Mutating a minibinder against a cyclic nucleotide-binding domain

The target is a cyclic nucleotide-binding domain-containing protein from Rhodospirillales.

Target sequence: MAKPVMNRKIIPANSVIFHEGDVGNKAYLLKSGKVRITTTKEGEVVLLTTVMPNQLFGELALLDGSPRSATAIALEQCEVVIVRPEDIERQLDGVDEFMRYWVTYLTQRIKDLSKRVEQ

Starting binder sequence: MNAEEAEVMENIWLTLAQRSESVLRLKRERQGGTRAFARFAVMAREAIRRSYANAERYRRIREERERQ

Computed backbone of the complex, before any changes:
């Protein structure tokens, strides 16, 4: 068996990868399959997006340590590469102050958009 | 850095660029034509440009490692 460079995981179809509100410390790069991202607004489940292969998801929890802002559900069997906080931190240590500000701003803006229905 | 590590970093920056583009688009739809939006758009476009540049850097590393 070839040893993977980074941790890989197979997620069964219809499995919840993480729930909104969970404390998480990992992001995922989708290599195959399809993942649904949903949130709850006013008691209703709302589709935010569908993650396709070669897209990252769950990155907000890595960027600022906040609880999961959405639920991620595998729509079919998925293969993912697990991305650890230290992978992100290394990249952010190498960017200038403007990009660090922008990443922080973007993270907060996305969380605010997820909560707009509450007003 | 090996090819898989470079691929992950490439996609981190691509994702950040794409999310930045989404925020810019939404803000334009709501506040386009204002001076506040014009100033925001300058920052957003620069952030997007830098994000894609970072992604490109890692793409080249990935491709180089894949040839070896």
């Amino acid at each position: 068996m070839a040893k993977p460079v980074m941790n890989r995981k197979i997620i069964p179809a219809n499995s919840v990868i993480f729930h909104e509100g969970d404390v998480g410390n990992k992001a995922y790069l989708l290599k195959s399959g399809k993942v649904r991202i949903t949130t709850t607004k006013e008691g209703e489940v709302v589709l935010l997006t569908t993650v396709m292969p070669n897209q990252l998801f769950g990155e907000l929890a890595l960027l600022d340590g906040s609880p999961r802002s959405a639920t991620a559900i595998a729509l079919e069997q998925c293969e993912v590469v697990i991305v650890r906080p230290e992978d992100i931190e290394r990249q952010l240590d190498g960017v200038d102050e403007f990009m660090r500000y922008w990443v922080t701003y973007l993270t907060q803006r996305i969380k605010d958009l997820s909560k707009r229905v509450e007003q | 850095m090996n090819a898989e590590e470079a691929e992950v970093m490439e996609n981190i920056w691509l994702t950040l660029a794409q999310r930045s583009e989404s925020v810019l688009r939404l803000k334009r739809e709501r506040q386009g034509g204002t001076r506040a939006f014009a100033r925001f758009a300058v920052m957003a476009r620069e952030a997007i440009r830098r994000s894609y540049a970072n992604a490109e850097r890692y793409r080249r590393i990935r491709e180089e490692r894949e040839r070896q």

All structures and changes in binding described here are computed predictions, not measurements.

The first mutant is p.Val8Ala + p.Glu46Met + p.Ala47Gln. Val8, in the binder's first helix, rests on target Met6 and Val83; in its second helix, Glu46 touches target Phe98, and Ala47 touches Phe98 and Trp102. Computed binding goes down sharply. The model cannot place the mutant reliably, so any reason is tentative, but glutamine may be too large and polar beside those aromatic rings.

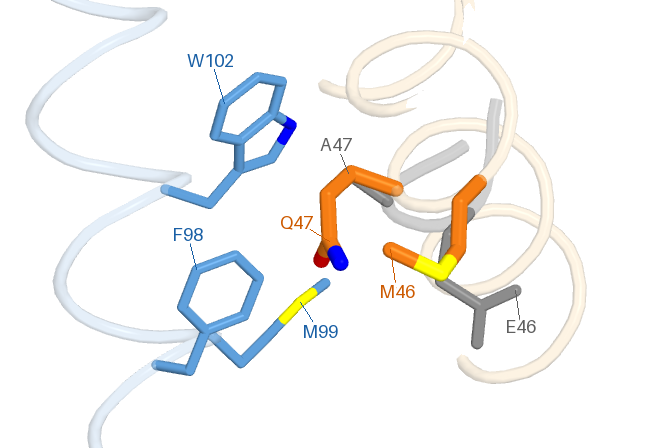
Binder mutations p.Ala47Gln and p.Glu46Met near target Phe98, Met99 and Trp102, with old side chains gray, new ones orange and target residues blue. These views use one predicted model apiece and draw its polar contacts as dashes; the text follows the consensus of the predictions, so the two can differ.

Next comes p.Asn11Trp + p.Ser22Thr, both in the first helix. Asn11 lies against target Leu29, while Ser22 has no lasting contact. The pair is predicted to boost binding and becomes the parent sequence, the design on which further mutations are made. Trp11 reaches target Leu29 and Asn54, and binder Trp13 gains a hydrogen bond to target Gln91. Thr22 remains unengaged, so the broad tryptophan ring is the likelier, though unproven, contributor.

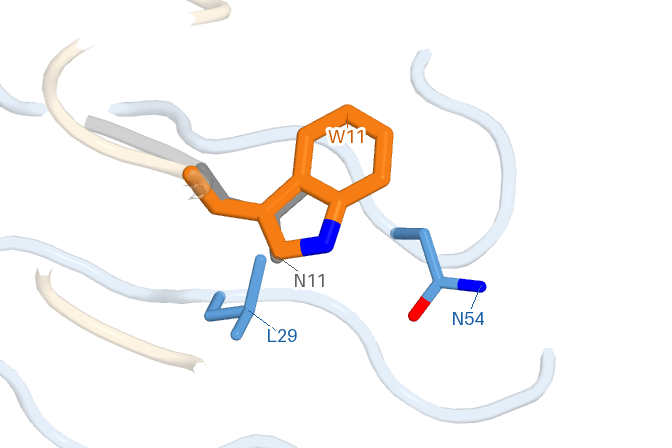
Binder p.Asn11Trp beside target Leu29 and Asn54.

In p.Phe40Lys + p.Arg50Lys, the second helix changes. Phe40 covers target Trp102 and Tyr105; Arg50 forms a salt bridge with target Asp96 and lies along Phe98 and Met99. Predicted binding is much weaker, and no dependable pose emerges. Lysine keeps arginine's charge but lacks its flat guanidinium group, and it is a poor substitute for an aromatic ring, so either mutation could be responsible.

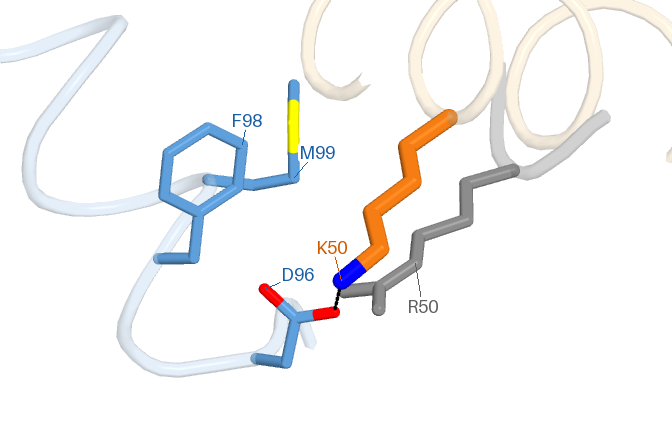
Binder p.Arg50Lys near target Asp96, Phe98 and Met99.

The single mutation p.Thr15Ile alters a first-helix residue touching target Leu56. It underperforms the parent sequence in silico. Ile15 contacts target Leu56 and Leu62, but binder Arg19 loses its salt bridge to target Glu59, and binder Val8 leaves target Val83. With these neighbours, the extra bulk seems to disturb more than it adds.

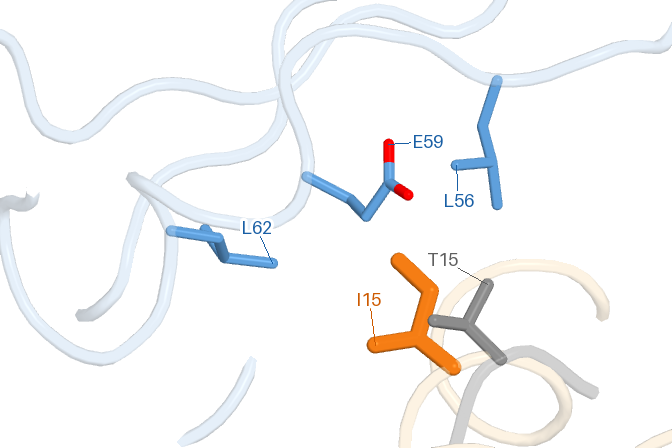
Binder p.Thr15Ile with target Leu56, Glu59 and Leu62.

Near the binder's N-terminus, p.Asn2Tyr + p.Glu5Arg + p.Glu7Lys replaces an unengaged loop residue, a glutamate touching target Met6, and another paired with target Lys31. This mutant is less likely to bind, by the model. Tyr2 finds target Pro4 and Arg5 pairs with target Asp87, but Lys7 only grazes target Asn54, and binder Trp13 parts from target Gln91. Reversing the charge opposite Lys31 plausibly contributes.

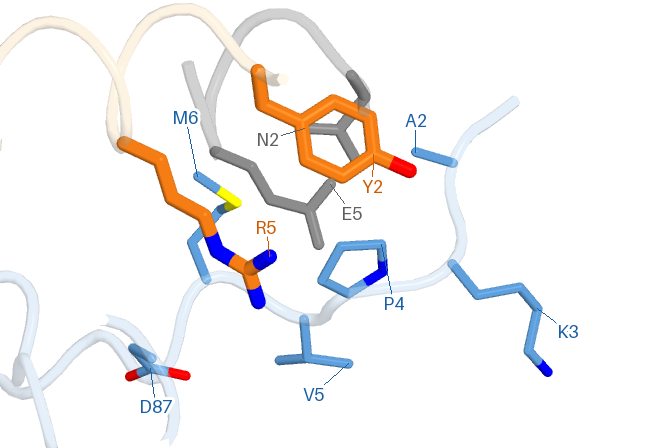
Binder p.Glu5Arg and p.Asn2Tyr near target Lys3, Pro4, Met6 and Asp87.

With p.Glu7Ser + p.Arg30Thr, the first helix gives up the glutamate paired with target Lys31 and an arginine close to the similarly charged target Arg116. Computed binding goes down. Ser7 merely brushes target Leu29, Thr30 has no steady partner, and binder Trp11 moves toward target Ala27, Leu56 and Glu59. Any relief from repulsion apparently fails to repay the lost salt bridge.

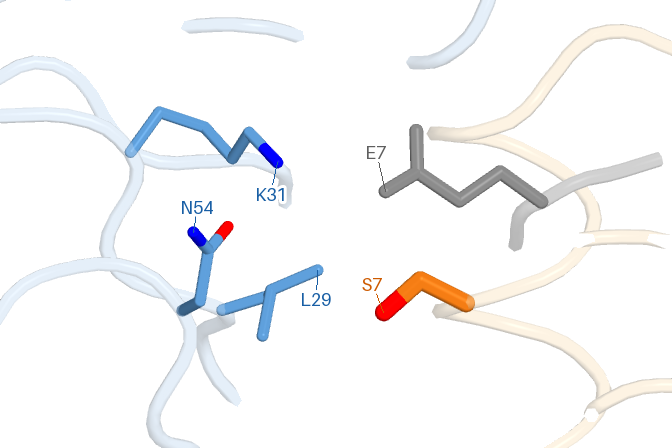
Binder p.Glu7Ser with target Leu29, Lys31 and Asn54.

The mutant p.Ile12Phe + p.Arg19Leu changes the middle of the first helix. Ile12 only skims the target around Leu56 and Ile88. Arg19 pairs with target Glu59, hydrogen-bonds to the Leu56 backbone and touches Leu106 and Ile110. Predicted binding is stronger, and both mutations enter the parent sequence. The binder shifts, setting Phe12 against target Ile88 and Leu92, and Leu19 against Leu56, Glu59, Leu63 and Ile88. Nonpolar side chains probably suit this largely hydrophobic surface, even at the price of a salt bridge.

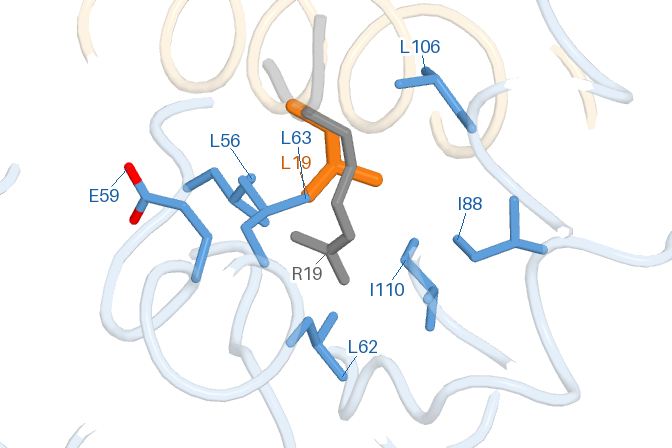
Binder p.Arg19Leu among target Leu56, Glu59, Leu63 and Ile88, with the old binder overlaid on the new pose.

Both helices change in p.Phe12Tyr + p.Met43Ile + p.Ala47Ile. Phe12 meets target Ile88 and Leu92, while Met43 and Ala47 both lie against target Phe98 and Trp102. The combination is predicted to diminish binding greatly, leaving the binder's placement uncertain. A hydroxyl in nonpolar surroundings could be costly, as could branched side chains crowding the target's rings.

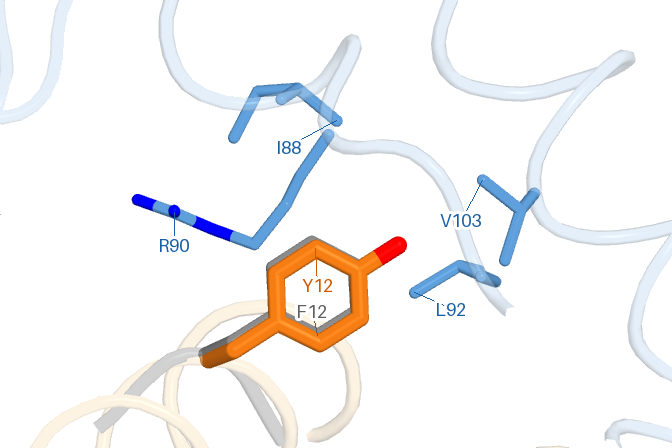
Binder p.Phe12Tyr, overlaid on the parent pose, near target Ile88, Arg90, Leu92 and Val103.

In p.Glu5Phe + p.Arg50Trp, aromatic residues replace Glu5, which touches target Pro4, and Arg50, the partner of target Asp96. The mutant is far less likely to bind, by the model, and yields no trustworthy complex. Tryptophan cannot form the salt bridge, which may matter more than any added packing.

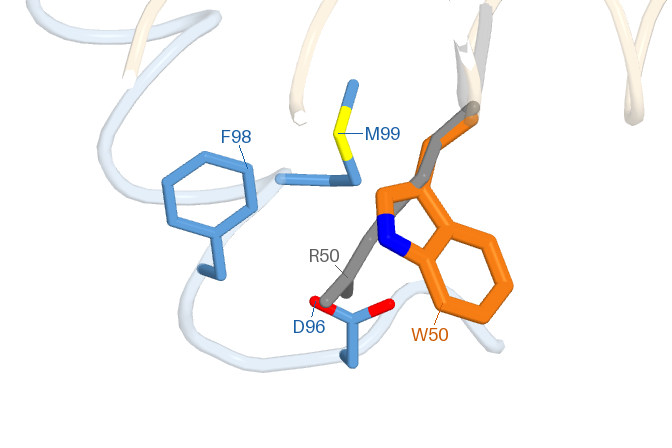
Binder p.Arg50Trp, overlaid on the parent pose, near target Asp96, Phe98 and Met99.

The mutant p.Glu5Thr + p.Phe40Gly + p.Glu46Asp shortens side chains that touch, respectively, target Pro4, the Trp102 and Tyr105 rings, and Phe98. It underperforms in silico. Thr5 meets target Gln91, but Gly40 has no stable contact, Asp46 scarcely reaches Phe98, and binder Met43 loses Trp102. Uncovering this aromatic patch is a likely cost, and glycine may also loosen the helix.

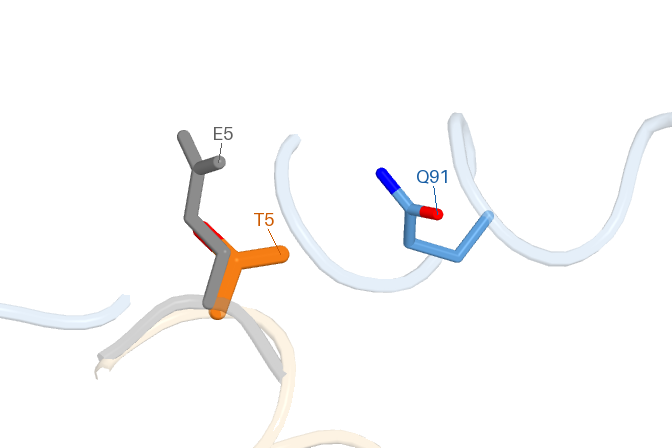
Binder p.Glu5Thr beside target Gln91, with the old binder overlaid on the new pose.

Next is p.Phe12Leu + p.Leu14Phe + p.Arg50Gln. Phe12 rests on target Ile88 and Leu92, Leu14 on target Asn54, and Arg50 pairs with target Asp96. Computed binding goes down steeply, with no reliable pose to inspect. Leucine fills less space than phenylalanine and glutamine lacks arginine's charge, but the effects cannot be separated.

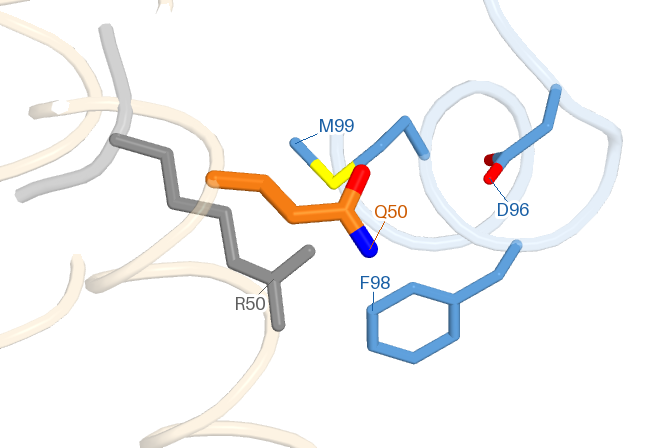
Binder p.Arg50Gln near target Asp96, Phe98 and Met99.

In p.Trp11Gln + p.Ala44Glu, the outgoing tryptophan spans target Met6, Leu29, Val81 and Val83, and the second-helix alanine faces target Trp102. Predicted binding is far weaker. The binder moves, leaving Gln11 in only glancing contact with target Leu29, Asn54 and Leu56, and Glu44 against Trp102. Glutamine seems to offer nothing in exchange for the lost packing, and a charge may sit poorly against Trp102.

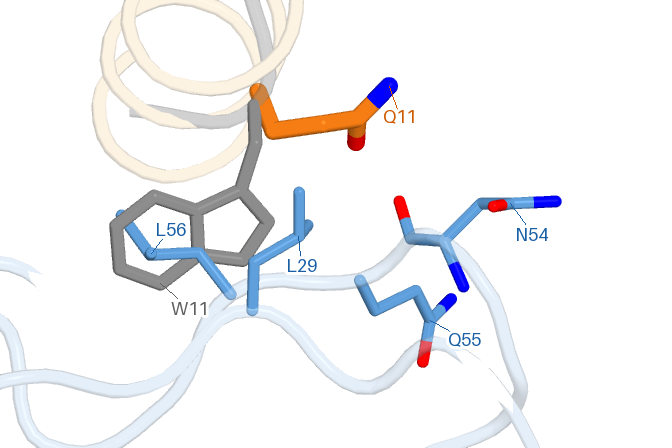
Binder p.Trp11Gln near target Leu29, Asn54, Gln55 and Leu56, with the old binder overlaid on the new pose.

On its own, p.Ala47Phe enlarges the second-helix residue nestled against target Phe98, Met99 and Trp102. It is predicted to diminish binding severely. Phe47 keeps those neighbours and adds target Val103 and Leu106, yet binder Leu19 loses target Ile88 and binder Ser20 loses its packing on Trp102. The ring probably wedges the first helix out of position: a residue can touch more while the whole binder fits less well.

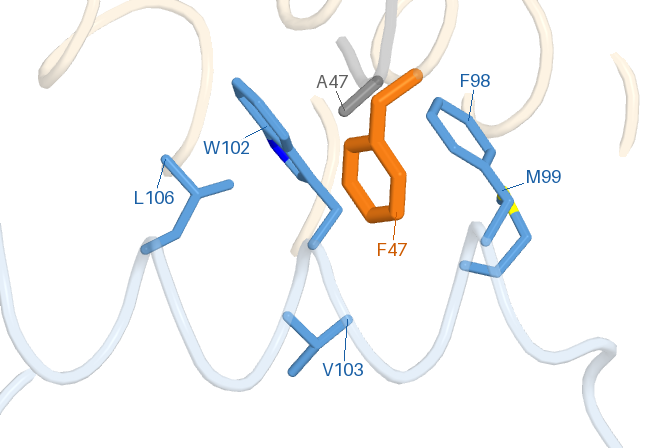
Binder p.Ala47Phe among target Phe98, Met99, Trp102, Val103 and Leu106.

The mutant p.Val23Asp + p.Ala44Trp replaces a first-helix valine touching target Leu63, Leu106 and Arg109, and the alanine facing target Trp102. It underperforms by a wide margin in silico. In a shifted pose, Asp23 pairs with Arg109 but leaves both leucines, while Trp44 spreads over target Trp102, Tyr105 and Leu106. Lost hydrophobic packing at 23 and excess bulk at 44 are both plausible causes.

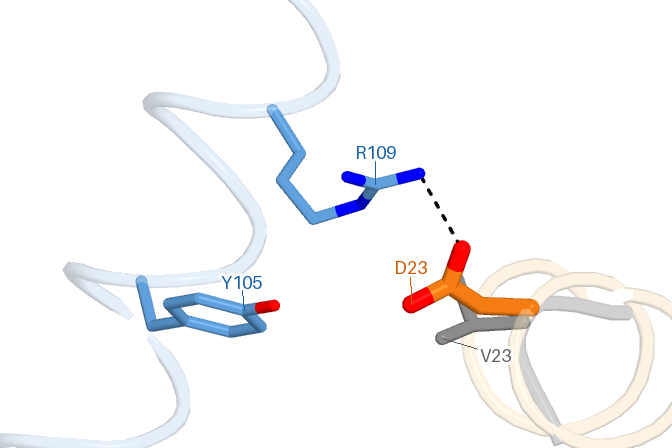
Binder p.Val23Asp near target Tyr105 and Arg109, with the old binder overlaid on the new pose.

With p.Trp11Asp, a small acid replaces the ring lying across target Met6, Leu29, Val81 and Val83. Computed binding goes up, and the mutation joins the parent sequence. Asp11 still touches Leu29 and forms salt bridges with target Arg8 and Lys31. Matching these positive charges appears to be worth more than tryptophan's packing, and neutral asparagine or glutamine could not supply that match.

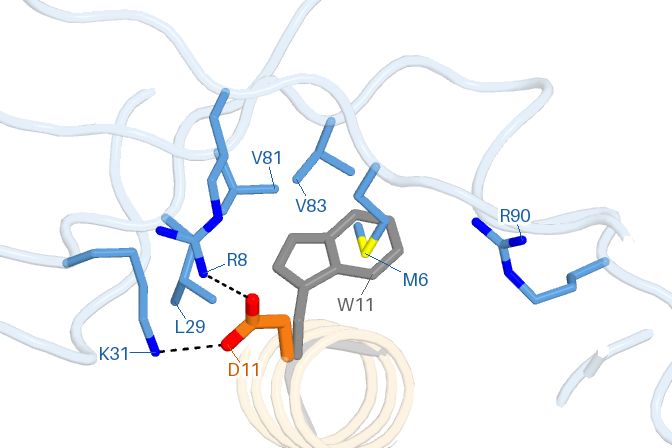
Binder p.Trp11Asp near target Arg8, Leu29, Lys31 and Val83.

Along the first helix, p.Thr15Ile + p.Ser20Thr + p.Val23Leu slightly enlarges each side chain. Thr15 touches target Val83, Ser20 hydrogen-bonds to target Trp102, and Val23 meets target Leu63 and Leu106. The mutant is more likely to bind, by the model, and becomes the parent sequence. Ile15 contacts target Met6, Leu29, Leu56 and Val83, Thr20 keeps the hydrogen bond, and Leu23 touches Leu63 and Arg109. Earlier, p.Thr15Ile alone lowered predicted binding. The intervening changes at binder positions 11, 12 and 19 may have made room for it, or its companions may supply the gain.

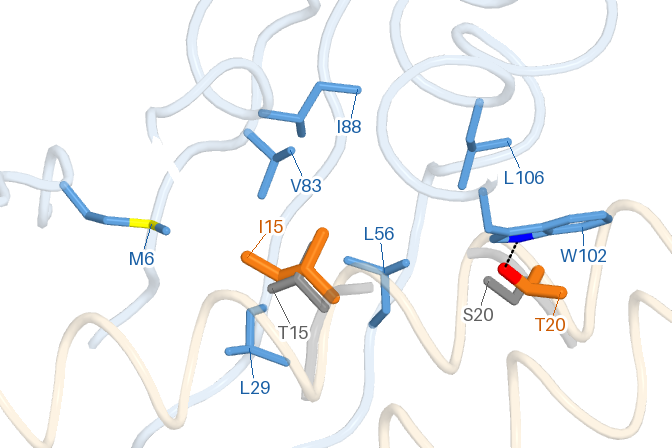
Binder p.Thr15Ile and p.Ser20Thr with target Met6, Leu29, Leu56, Val83 and Trp102.

In p.Thr22Arg + p.Arg30Lys, Thr22 starts out hydrogen-bonded to target Glu59 and touching Leu63, while Arg30 pairs with target Asp64. Predicted binding is essentially unchanged, so the parent sequence stays. Arg22 forms a salt bridge with Glu59 and reaches target Leu60, whereas Lys30 has no regular partner. The gained and lost ion pairs may cancel.

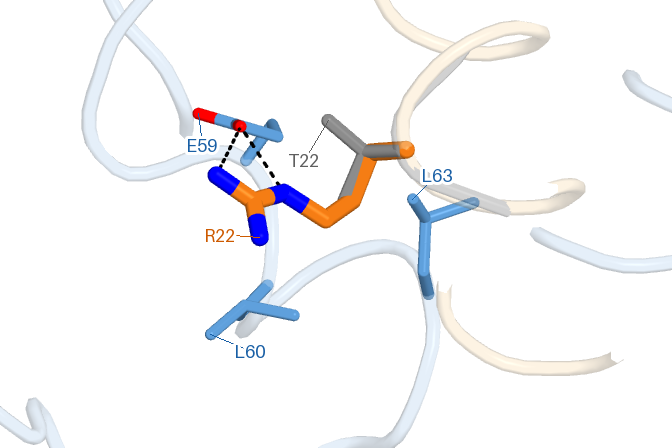
Binder p.Thr22Arg with target Glu59, Leu60 and Leu63.

Then comes p.Phe12Ile + p.Gln18Glu + p.Glu46Ser. Phe12 now sits among target Met6, Ile88, Arg90, Leu92 and Val103; Gln18 hydrogen-bonds to the backbone of target Asn54 and Leu56; Glu46 touches target Phe98. Computed binding goes down heavily. Ile12 no longer reaches Ile88, Arg90 or Val103, Glu18 loses the Asn54 bond, and Ser46 keeps Phe98. An underfilled pocket and the loss of glutamine's hydrogen-bond donor probably both contribute.

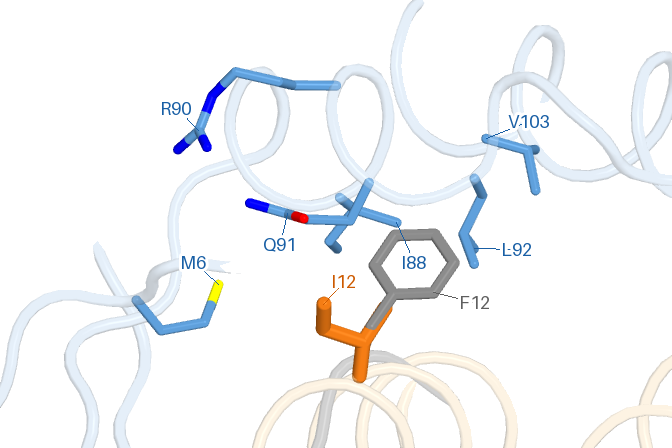
Binder p.Phe12Ile among target Met6, Ile88, Gln91, Leu92 and Val103.

In the second helix, p.Met43Gln + p.Ser51Gly changes a methionine lying on target Phe98 and Trp102 and a serine just brushing target Met99. The mutant performs about as well in silico as the parent sequence, which is retained. Both positions keep their contacts, suggesting that glutamine's similar length lets it stand in for methionine and that position 51 contributes little.

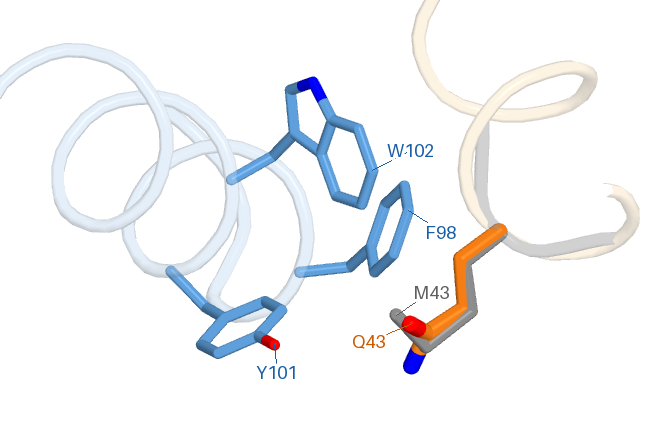
Binder p.Met43Gln near target Phe98, Tyr101 and Trp102.

The best design overall carries p.Asn11Asp + p.Ile12Phe + p.Thr15Ile + p.Arg19Leu + p.Ser20Thr + p.Ser22Thr + p.Val23Leu, all in the first helix. Its predicted binding is far stronger than that of the starting binder, and its interface is modelled with confidence.

Final binder sequence: MNAEEAEVMEDFWLILAQLTETLLRLKRERQGGTRAFARFAVMAREAIRRSYANAERYRRIREERERQ

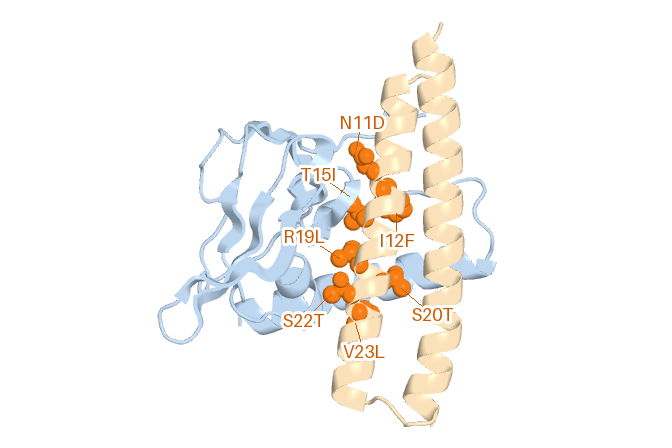
The whole final complex, with the target pale blue, the binder pale orange and side chains that differ from the start as orange spheres.

The predictions favor a first helix with a hydrophobic face: binder Phe12 by target Ile88, Leu92 and Val103, Ile15 by Leu29 and Leu56, and Leu19 and Leu23 by Leu63. Binder Trp13 and Leu16 extend that face but are never varied. Around it, the favored polar residues have specific partners. Acids at binder positions 7 and 11 meet the target's Arg8 and Lys31 patch, binder Gln18 bonds to the target backbone, and binder Thr20 and Thr22 bond to target Trp102 and Glu59.

On the second helix, the model favors binder Phe40 over target Trp102 and Tyr105, alanines at 44 and 47, and Arg50 opposite target Asp96. Positions 43 and 51 look more tolerant. The clearest thing to avoid is bulk at binder position 47. Replacing Phe12, Phe40 or Arg50, enlarging Ala44, charging position 23 or removing the acid at 7 also accompanies weaker predicted binding, although each is seen only alongside other mutations.